# Design review: a nanobody against a peptidylprolyl isomerase

The target was a eukaryotic peptidylprolyl isomerase, an enzyme that interconverts cis and trans peptide bonds preceding proline. The site comprised a pocket lined with aromatic and aliphatic side chains, a charged rim and a neighbouring proline-rich loop.

Target sequence: MIRGHFPVHQRPPVSLPWPHPCVVKTYYSTMGVTIEKITSGDGVNFPKKGDKVTIHYVGTLKADGKKFDSSRDRNEPFETKIGVGKVIRGWDEGVPQLSLGEKARLIITSDYGYGGGGYPPVIPAHADLIFEVELLKIN

Starting nanobody (VHH) sequence: QLQLVESGGGLVQAGGSMRLSCAASGSISGSIMGWHRQAPGKQRELVAAIAGEDIYYDDSVKGRFTISRDNTKNTVYLQMNSLKVEDTAVYYCARANPVVRTGPGYWGQGTQVTVSS

This is the structural model for those sequences.
Amino acid sequence: MIRGHFPVHQRPPVSLPWPHPCVVKTYYSTMGVTIEKITSGDGVNFPKKGDKVTIHYVGTLKADGKKFDSSRDRNEPFETKIGVGKVIRGWDEGVPQLSLGEKARLIITSDYGYGGGGYPPVIPAHADLIFEVELLKIN
Amino acid sequence: QLQLVESGGGLVQAGGSMRLSCAASGSISGSIMGWHRQAPGKQRELVAAIAGEDIYYDDSVKGRFTISRDNTKNTVYLQMNSLKVEDTAVYYCARANPVVRTGPGYWGQGTQVTVSS
Repeated sequence: MIRGHFPVHQRPPVSLPWPHPCVVKTYYSTMGVTIEKITSGDGVNFPKKGDKVTIHYVGTLKADGKKFDSSRDRNEPFETKIGVGKVIRGWDEGVPQLSLGEKARLIITSDYGYGGGGYPPVIPAHADLIFEVELLKIN
Repeated sequence: QLQLVESGGGLVQAGGSMRLSCAASGSISGSIMGWHRQAPGKQRELVAAIAGEDIYYDDSVKGRFTISRDNTKNTVYLQMNSLKVEDTAVYYCARANPVVRTGPGYWGQGTQVTVSS
């Protein structure tokens, strides 16, 4: 399979208005998202690539626990297609491992989040992230 | 769906001041809001952002620009003082979502700011 090299030809989307990561790894990445179950889901219905998921989440910085975002504070569940690059990599790889109704903590290394660029003003460079997520609906 | 409409742009002499407004069609409480600008021939760049009490300014505008918000009016402001010709650009309001990889989910149509010498 593939590609042991890196670096060169990664291009984030043009016109991305916030800083984004441009990190190159020389080894296979073995850790990017770790899942800690909080409440079991149904154990049978898991999102597939391209499914629409509906999620409540609270995002915090791993280093100090500071909240940077919360769909619960907005009372606005977040909807997205999963597994297709619309969200950070830690979600694209972590959320499909949850079954319908599951509440879990996704512990995401910075390279599966926002890397060296961060997300001003709330996420500094090289920040590991924790998302407490609840999978409310698939499709 | 959320709509953002900028206003307040126009022509101003260097050294002058101008205040931009961004009216949202729905609640912006709990959201990360920002102002970007795009000068002719350049890429759009983040100028300022506000998330609760956390505020970011680009180095080129620190001390001259102030971002603020009024959640009861669903409005974000950019107060621009000591304007320079280099501040000439189309200014865009945006609502960001850190989970979304492809940048802000919502953009306004922009308002032109022209600073003459």

All structures and binding effects described here were predicted by a model, and none is an experimental finding. Residues are numbered sequentially along each chain, without an antibody numbering scheme.

In the starting design, the binder's CDR3 placed V99 in the pocket, while CDR1 and CDR2 lay against target P120, P121 and V122. Each trial was built on, and compared with, the best design so far, called the baseline.

## 1. G30Y

G30Y was predicted to be helpful and became the baseline. Glycine at this CDR1 position had only grazed target D69 and R74. Tyrosine rested against target D73 and made a backbone hydrogen bond to R74, suggesting that a larger residue could use a stretch of rim that glycine left uncovered.

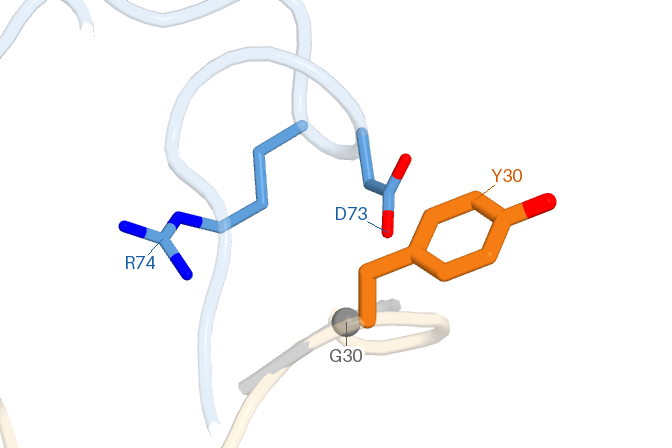
G30Y beside target D73 and R74, with the old side chain in gray, the new one in orange and target residues in blue. In every panel, a dashed line is a polar contact in that particular model; a bond that most other predictions lack is treated as absent in the text.

## 2. N97I + P98K + G103V

The CDR3 combination N97I + P98K + G103V was predicted to be very harmful and was discarded. I97 lost the hydrogen bond to target Y57, K98 traded contacts with target F68, D69 and Y114 for F78, and V103 merely brushed target K86. The binder shifted, breaking the salt bridge from its R95 to target E76. Replacing a rigid proline may have reshaped the loop, though no mutation was isolated.

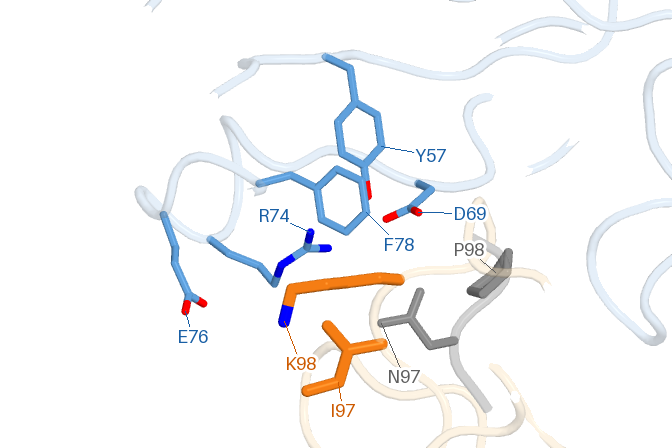
P98K and N97I near target Y57, D69, R74, E76 and F78, with the old binder overlaid on the new pose.

## 3. A96E

A96E, in CDR3, was predicted to be helpful and joined G30Y in the baseline. Alanine had already lain against target Y119. Glutamate kept that contact and added a hydrogen bond, while the backbone of binder N97 also bonded to Y119. A carboxylate is a good partner for a tyrosine hydroxyl, which plausibly explained the gain.

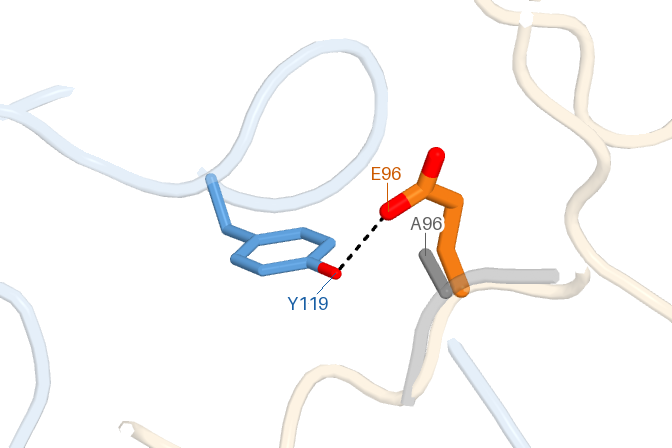
A96E beside target Y119.

## 4. A51S + V100Q + G105D

Together, A51S + V100Q + G105D were predicted to be helpful, and all were carried forward. S51 in CDR2 made only glancing contacts. In CDR3, Q100 kept valine's packing against target F78 and its backbone hydrogen bond to Y114, while D105 had no lasting partner. Binder R101 gained packing against target K86, and binder N97 lost its bond to target Y57. These small changes did not clearly explain the improvement.

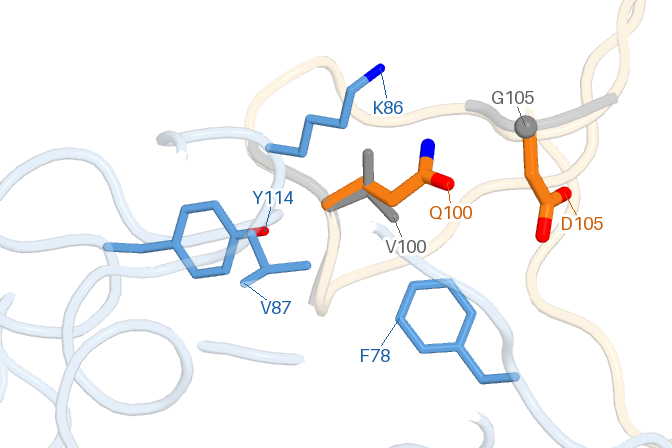
V100Q and G105D with target F78, K86, V87 and Y114.

## 5. Y30G + S51G + R101Q

Y30G + S51G + R101Q was predicted to be strongly harmful, so the baseline stood. G30 gave up the packing with target D73 and the bond to R74, while G51 remained peripheral. Q101 kept the backbone pairing with target K86 and bonded to the backbone of V87, but lost contact with G85. Reversing the first trial probably contributed, although the other mutations may have shared the cost.

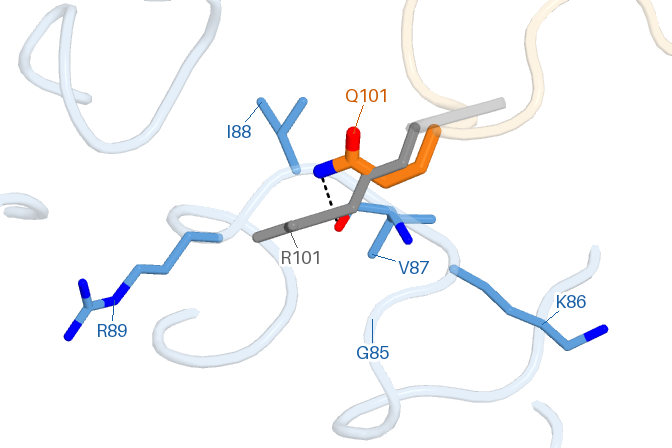
R101Q along target G85, K86, V87, I88 and R89.

## 6. Y30Q + D54P + V99L

Predicted to be harmful, Y30Q + D54P + V99L was dropped. Q30 preserved tyrosine's main contacts, but P54 in CDR2 could not form aspartate's salt bridge with target K66. L99 stayed in the pocket, packing against target I88 in place of V87, and took over binder Q100's backbone bond to target Y114. Either the lost charge pair or the altered pocket fit could have mattered.

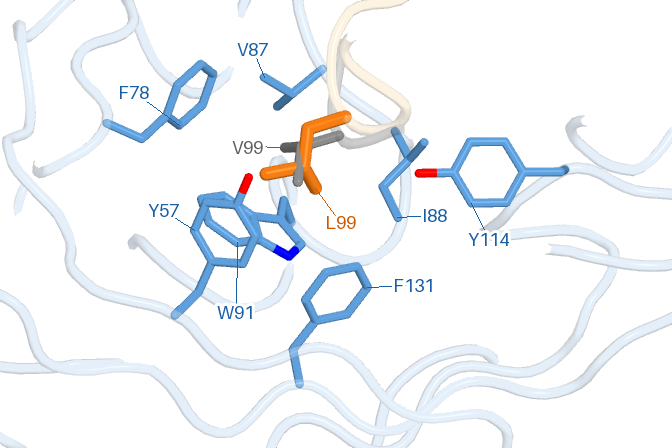
V99L among target Y57, F78, V87, I88, W91, Y114 and F131.

## 7. E96I

On its own, E96I was predicted to be harmful and was not kept. Isoleucine still lay against target Y119, but the hydrogen bonds to that residue from binder position 96 and the N97 backbone disappeared. With alanine and isoleucine both faring worse than glutamate, polar bonding appeared to matter more here than bulk.

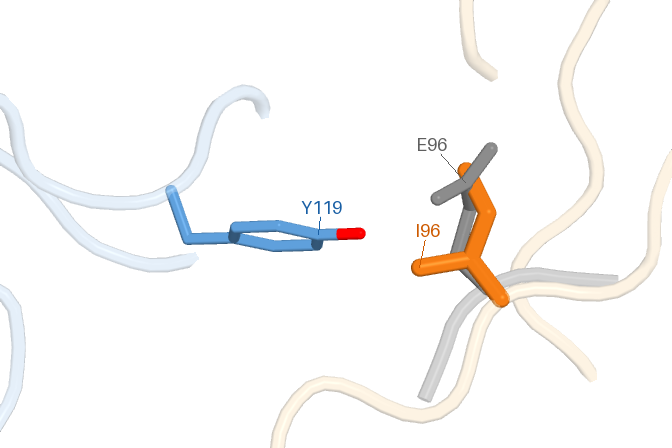
E96I next to target Y119.

## 8. I32V + Y56D + Y106W

I32V + Y56D + Y106W was rejected, having been predicted to be very harmful. The shorter V32 in CDR1 still reached target V122 but no longer D69. In CDR2, D56 lost target P120, and nearby D54 lost target P121. W106 made no persistent contact. Aromatic rings stack well against proline, so removing binder Y56 was a plausible, though unisolated, cause.

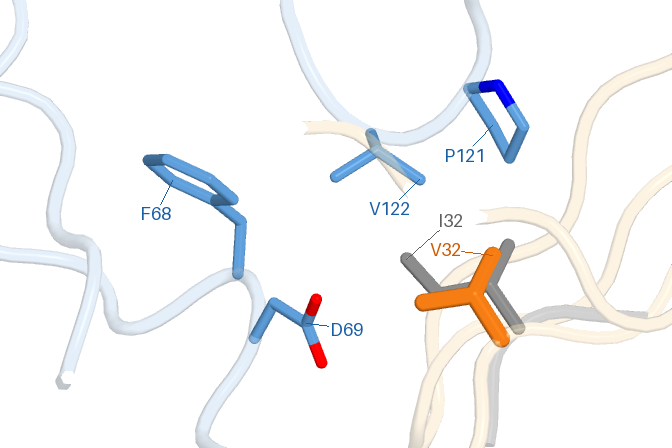
I32V with target F68, D69, P121 and V122.

## 9. N97W

The single mutation N97W was predicted to be harmful, leaving the baseline unchanged. Tryptophan bonded to target Y57 and lay against R74, E76 and F78, but the backbone bond to Y119 was lost. Binder P98 also left target F68 and D69, and binder D105 came near the like-charged target E76. The bulky ring seemingly gained its contacts at the expense of the surrounding loop.

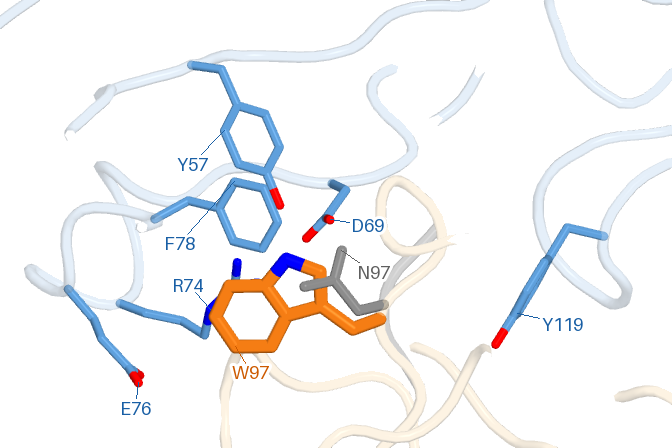
N97W amid target Y57, D69, R74, E76, F78 and Y119.

## 10. Y30E + I32Y + A49V

As a group, Y30E + I32Y + A49V were predicted to be highly harmful and were set aside. E30 placed a negative charge beside target D73 and lost the backbone bond to R74. Y32 bonded to the backbone of target F68, and V49 kept alanine's contact with target P121. Binder Q100 lost its hold on target F78 and Y114, so both repulsion and a disturbed CDR3 may have contributed.

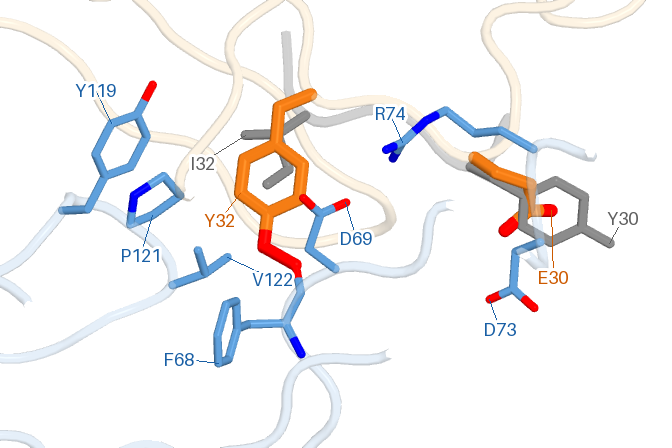
I32Y and Y30E with target F68, D69, D73, R74 and V122.

## 11. N97L

N97L was predicted to be harmful, and asparagine stayed. Leucine gained packing against target F78 but gave up the backbone bond to Y119. Binder V99 lost contact with target Y57, and binder Y30 lost its bond to target R74. As with tryptophan, a more hydrophobic residue here appeared to unsettle contacts elsewhere.

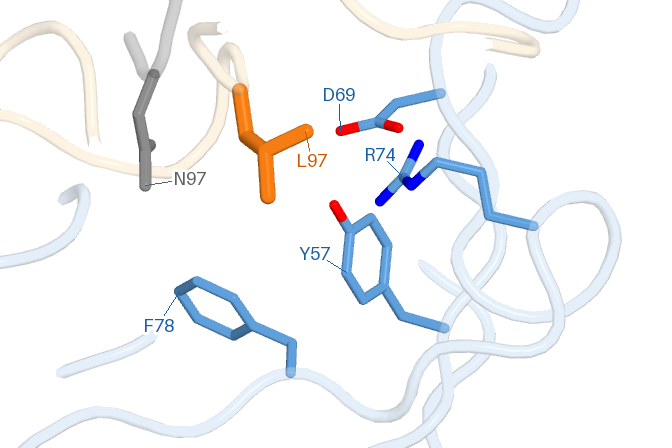
N97L near target Y57, D69, R74 and F78, with the old binder overlaid on the new pose.

## 12. V99Y

V99Y alone was predicted to be very harmful and was discarded. Tyrosine retained the backbone pairing with target I88 and packing against Y57, W91 and F131, but exchanged F78 and V87 for D69 and a backbone bond to Y114. Binder P98 came away from target F68 and D69, as did binder Q100 from target F78. The pocket probably could not accept so large a side chain without displacing its neighbours.

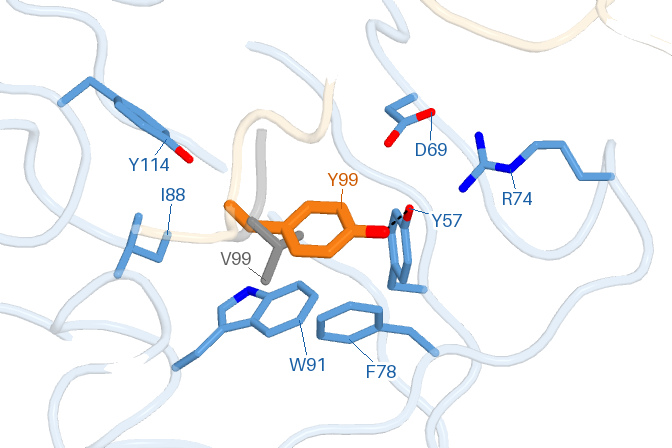
V99Y among target Y57, D69, F78, I88, W91 and Y114.

## 13. S51L

In CDR2, S51L was predicted to be harmful and was not adopted. Serine had only skimmed target F68, P121 and V122, whereas leucine settled against V122. Meanwhile, binder Y30 lost its backbone bond to target R74. The extra bulk may have nudged the binder off the rim, though the contacts gave only a partial explanation.

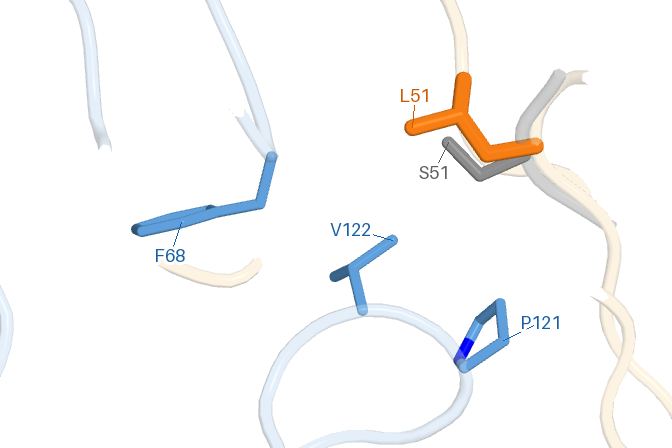
S51L beside target F68, P121 and V122.

## 14. I32M + A49W + P98H

Combining I32M + A49W + P98H was predicted to be strongly harmful, and the baseline held. M32 lost target D69, while W49 extended to target V122. H98 kept proline's contacts and added target I123 and a backbone bond to D69. However, the backbone bonds from binder Y30 to target R74 and from binder N97 to target Y119 vanished. The added contacts apparently did not make up for the disruption.

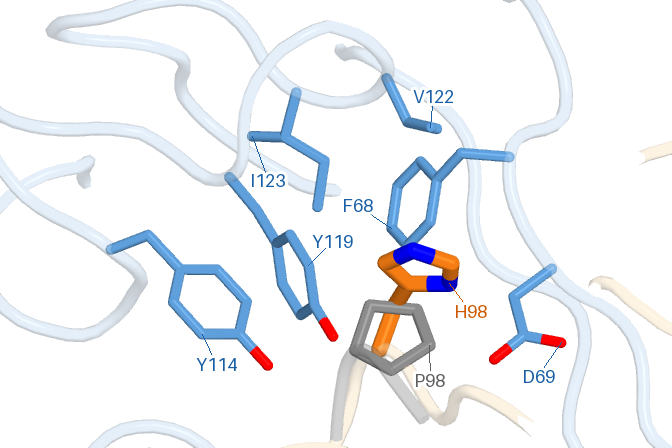
P98H with target F68, D69, Y114, Y119, V122 and I123.

## 15. R95K

R95K, at the base of CDR3, was predicted to be harmful and was dropped. Arginine had formed a salt bridge with target E76 despite lying near the positive R74. Lysine lost that bridge and lay against target R74, still close to its charge. Positive charge alone seemed insufficient without arginine's reach and broad guanidinium group.

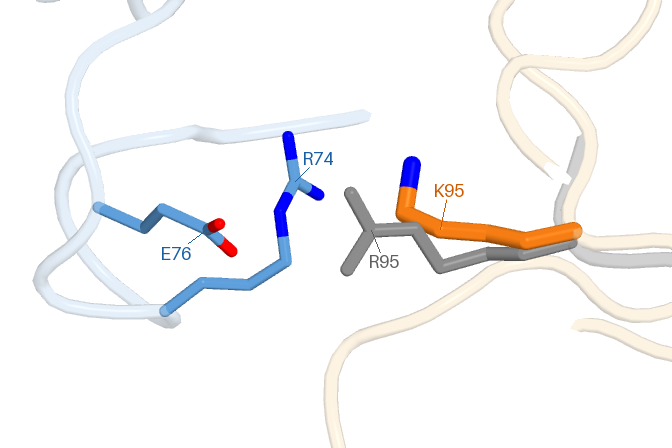
R95K near target R74 and E76.

## 16. Y30F + S31G + P98G

The set Y30F + S31G + P98G was predicted to be highly harmful and went no further. F30 kept contact with target D73 but lost the bond to R74, and G31 lost serine's faint touch on that arginine. G98 made backbone bonds to target D69 and Y114, but lacked proline's packing against F68, D69 and Y119. Lost packing and greater flexibility were likely costs, though their shares could not be separated.

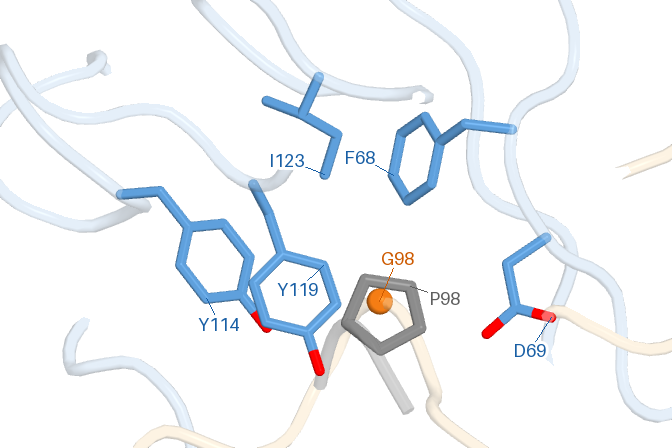
P98G with target F68, D69, Y114, Y119 and I123.

## 17. R95H

R95H was predicted to be harmful, so arginine remained. The shorter, mostly neutral histidine only grazed target R74, relieving the like-charge contact but losing the salt bridge to E76. Binder R101 gained a bond to the backbone of target G85. Taken with the lysine result, this suggested that the bridge outweighed the nearby repulsion.

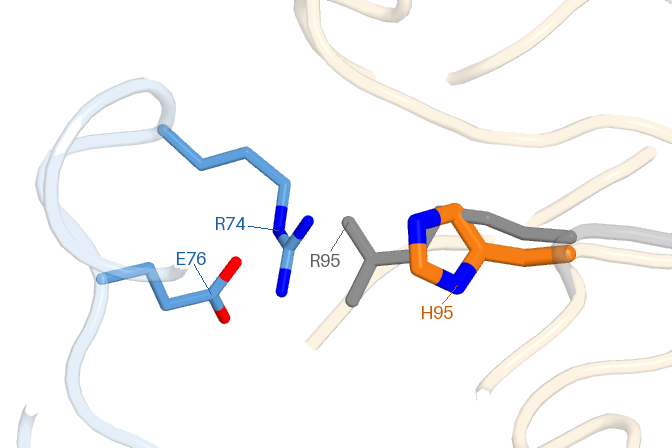
R95H near target R74 and E76.

## The final design and what the target favors

The best design came from trial 4 and carried G30Y + A51S + A96E + V100Q + G105D. It was predicted to be far better than the starting nanobody, and its interface was modelled with confidence.

Final sequence: QLQLVESGGGLVQAGGSMRLSCAASGSISYSIMGWHRQAPGKQRELVAAISGEDIYYDDSVKGRFTISRDNTKNTVYLQMNSLKVEDTAVYYCARENPVQRTGPDYWGQGTQVTVSS

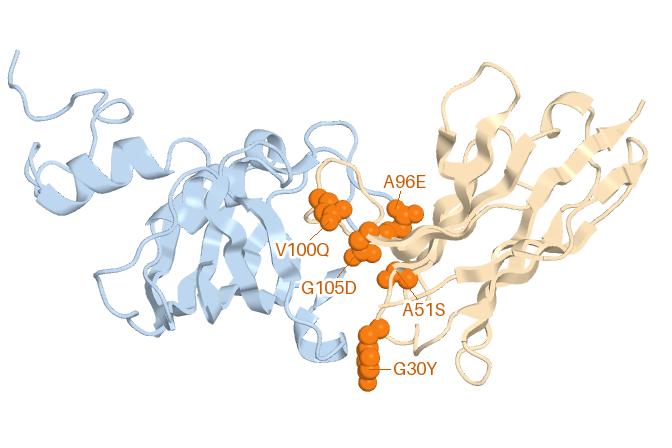
The final complex, with the target in pale blue, the binder in pale orange and side chains that differ from the start as orange spheres.

The predictions favored an interface centred on CDR3. A compact, hydrophobic V99 sat among target Y57, F78, V87, W91 and F131, with a rigid P98 against target F68, D69 and Y119. The binder backbone from P98 to R101 bonded to target Y114, I88 and K86.

Around that core, they favored glutamate at binder position 96 to bond with target Y119, arginine at 95 to reach target E76, and a small, polar asparagine at 97. Tyrosine was preferred to glycine at 30, and serine to leucine at 51. Support for binder I32, for an acidic D54 facing target K66 and for an aromatic Y56 against the target's prolines came only from combined mutations, as did that for P98.

The predictions argued against tyrosine at binder position 99, large hydrophobic residues at 97 and, less certainly, negative charge at 30 beside target D73. Overall, they favored new contacts that left the pocket fit and the surrounding backbone hydrogen bonds intact.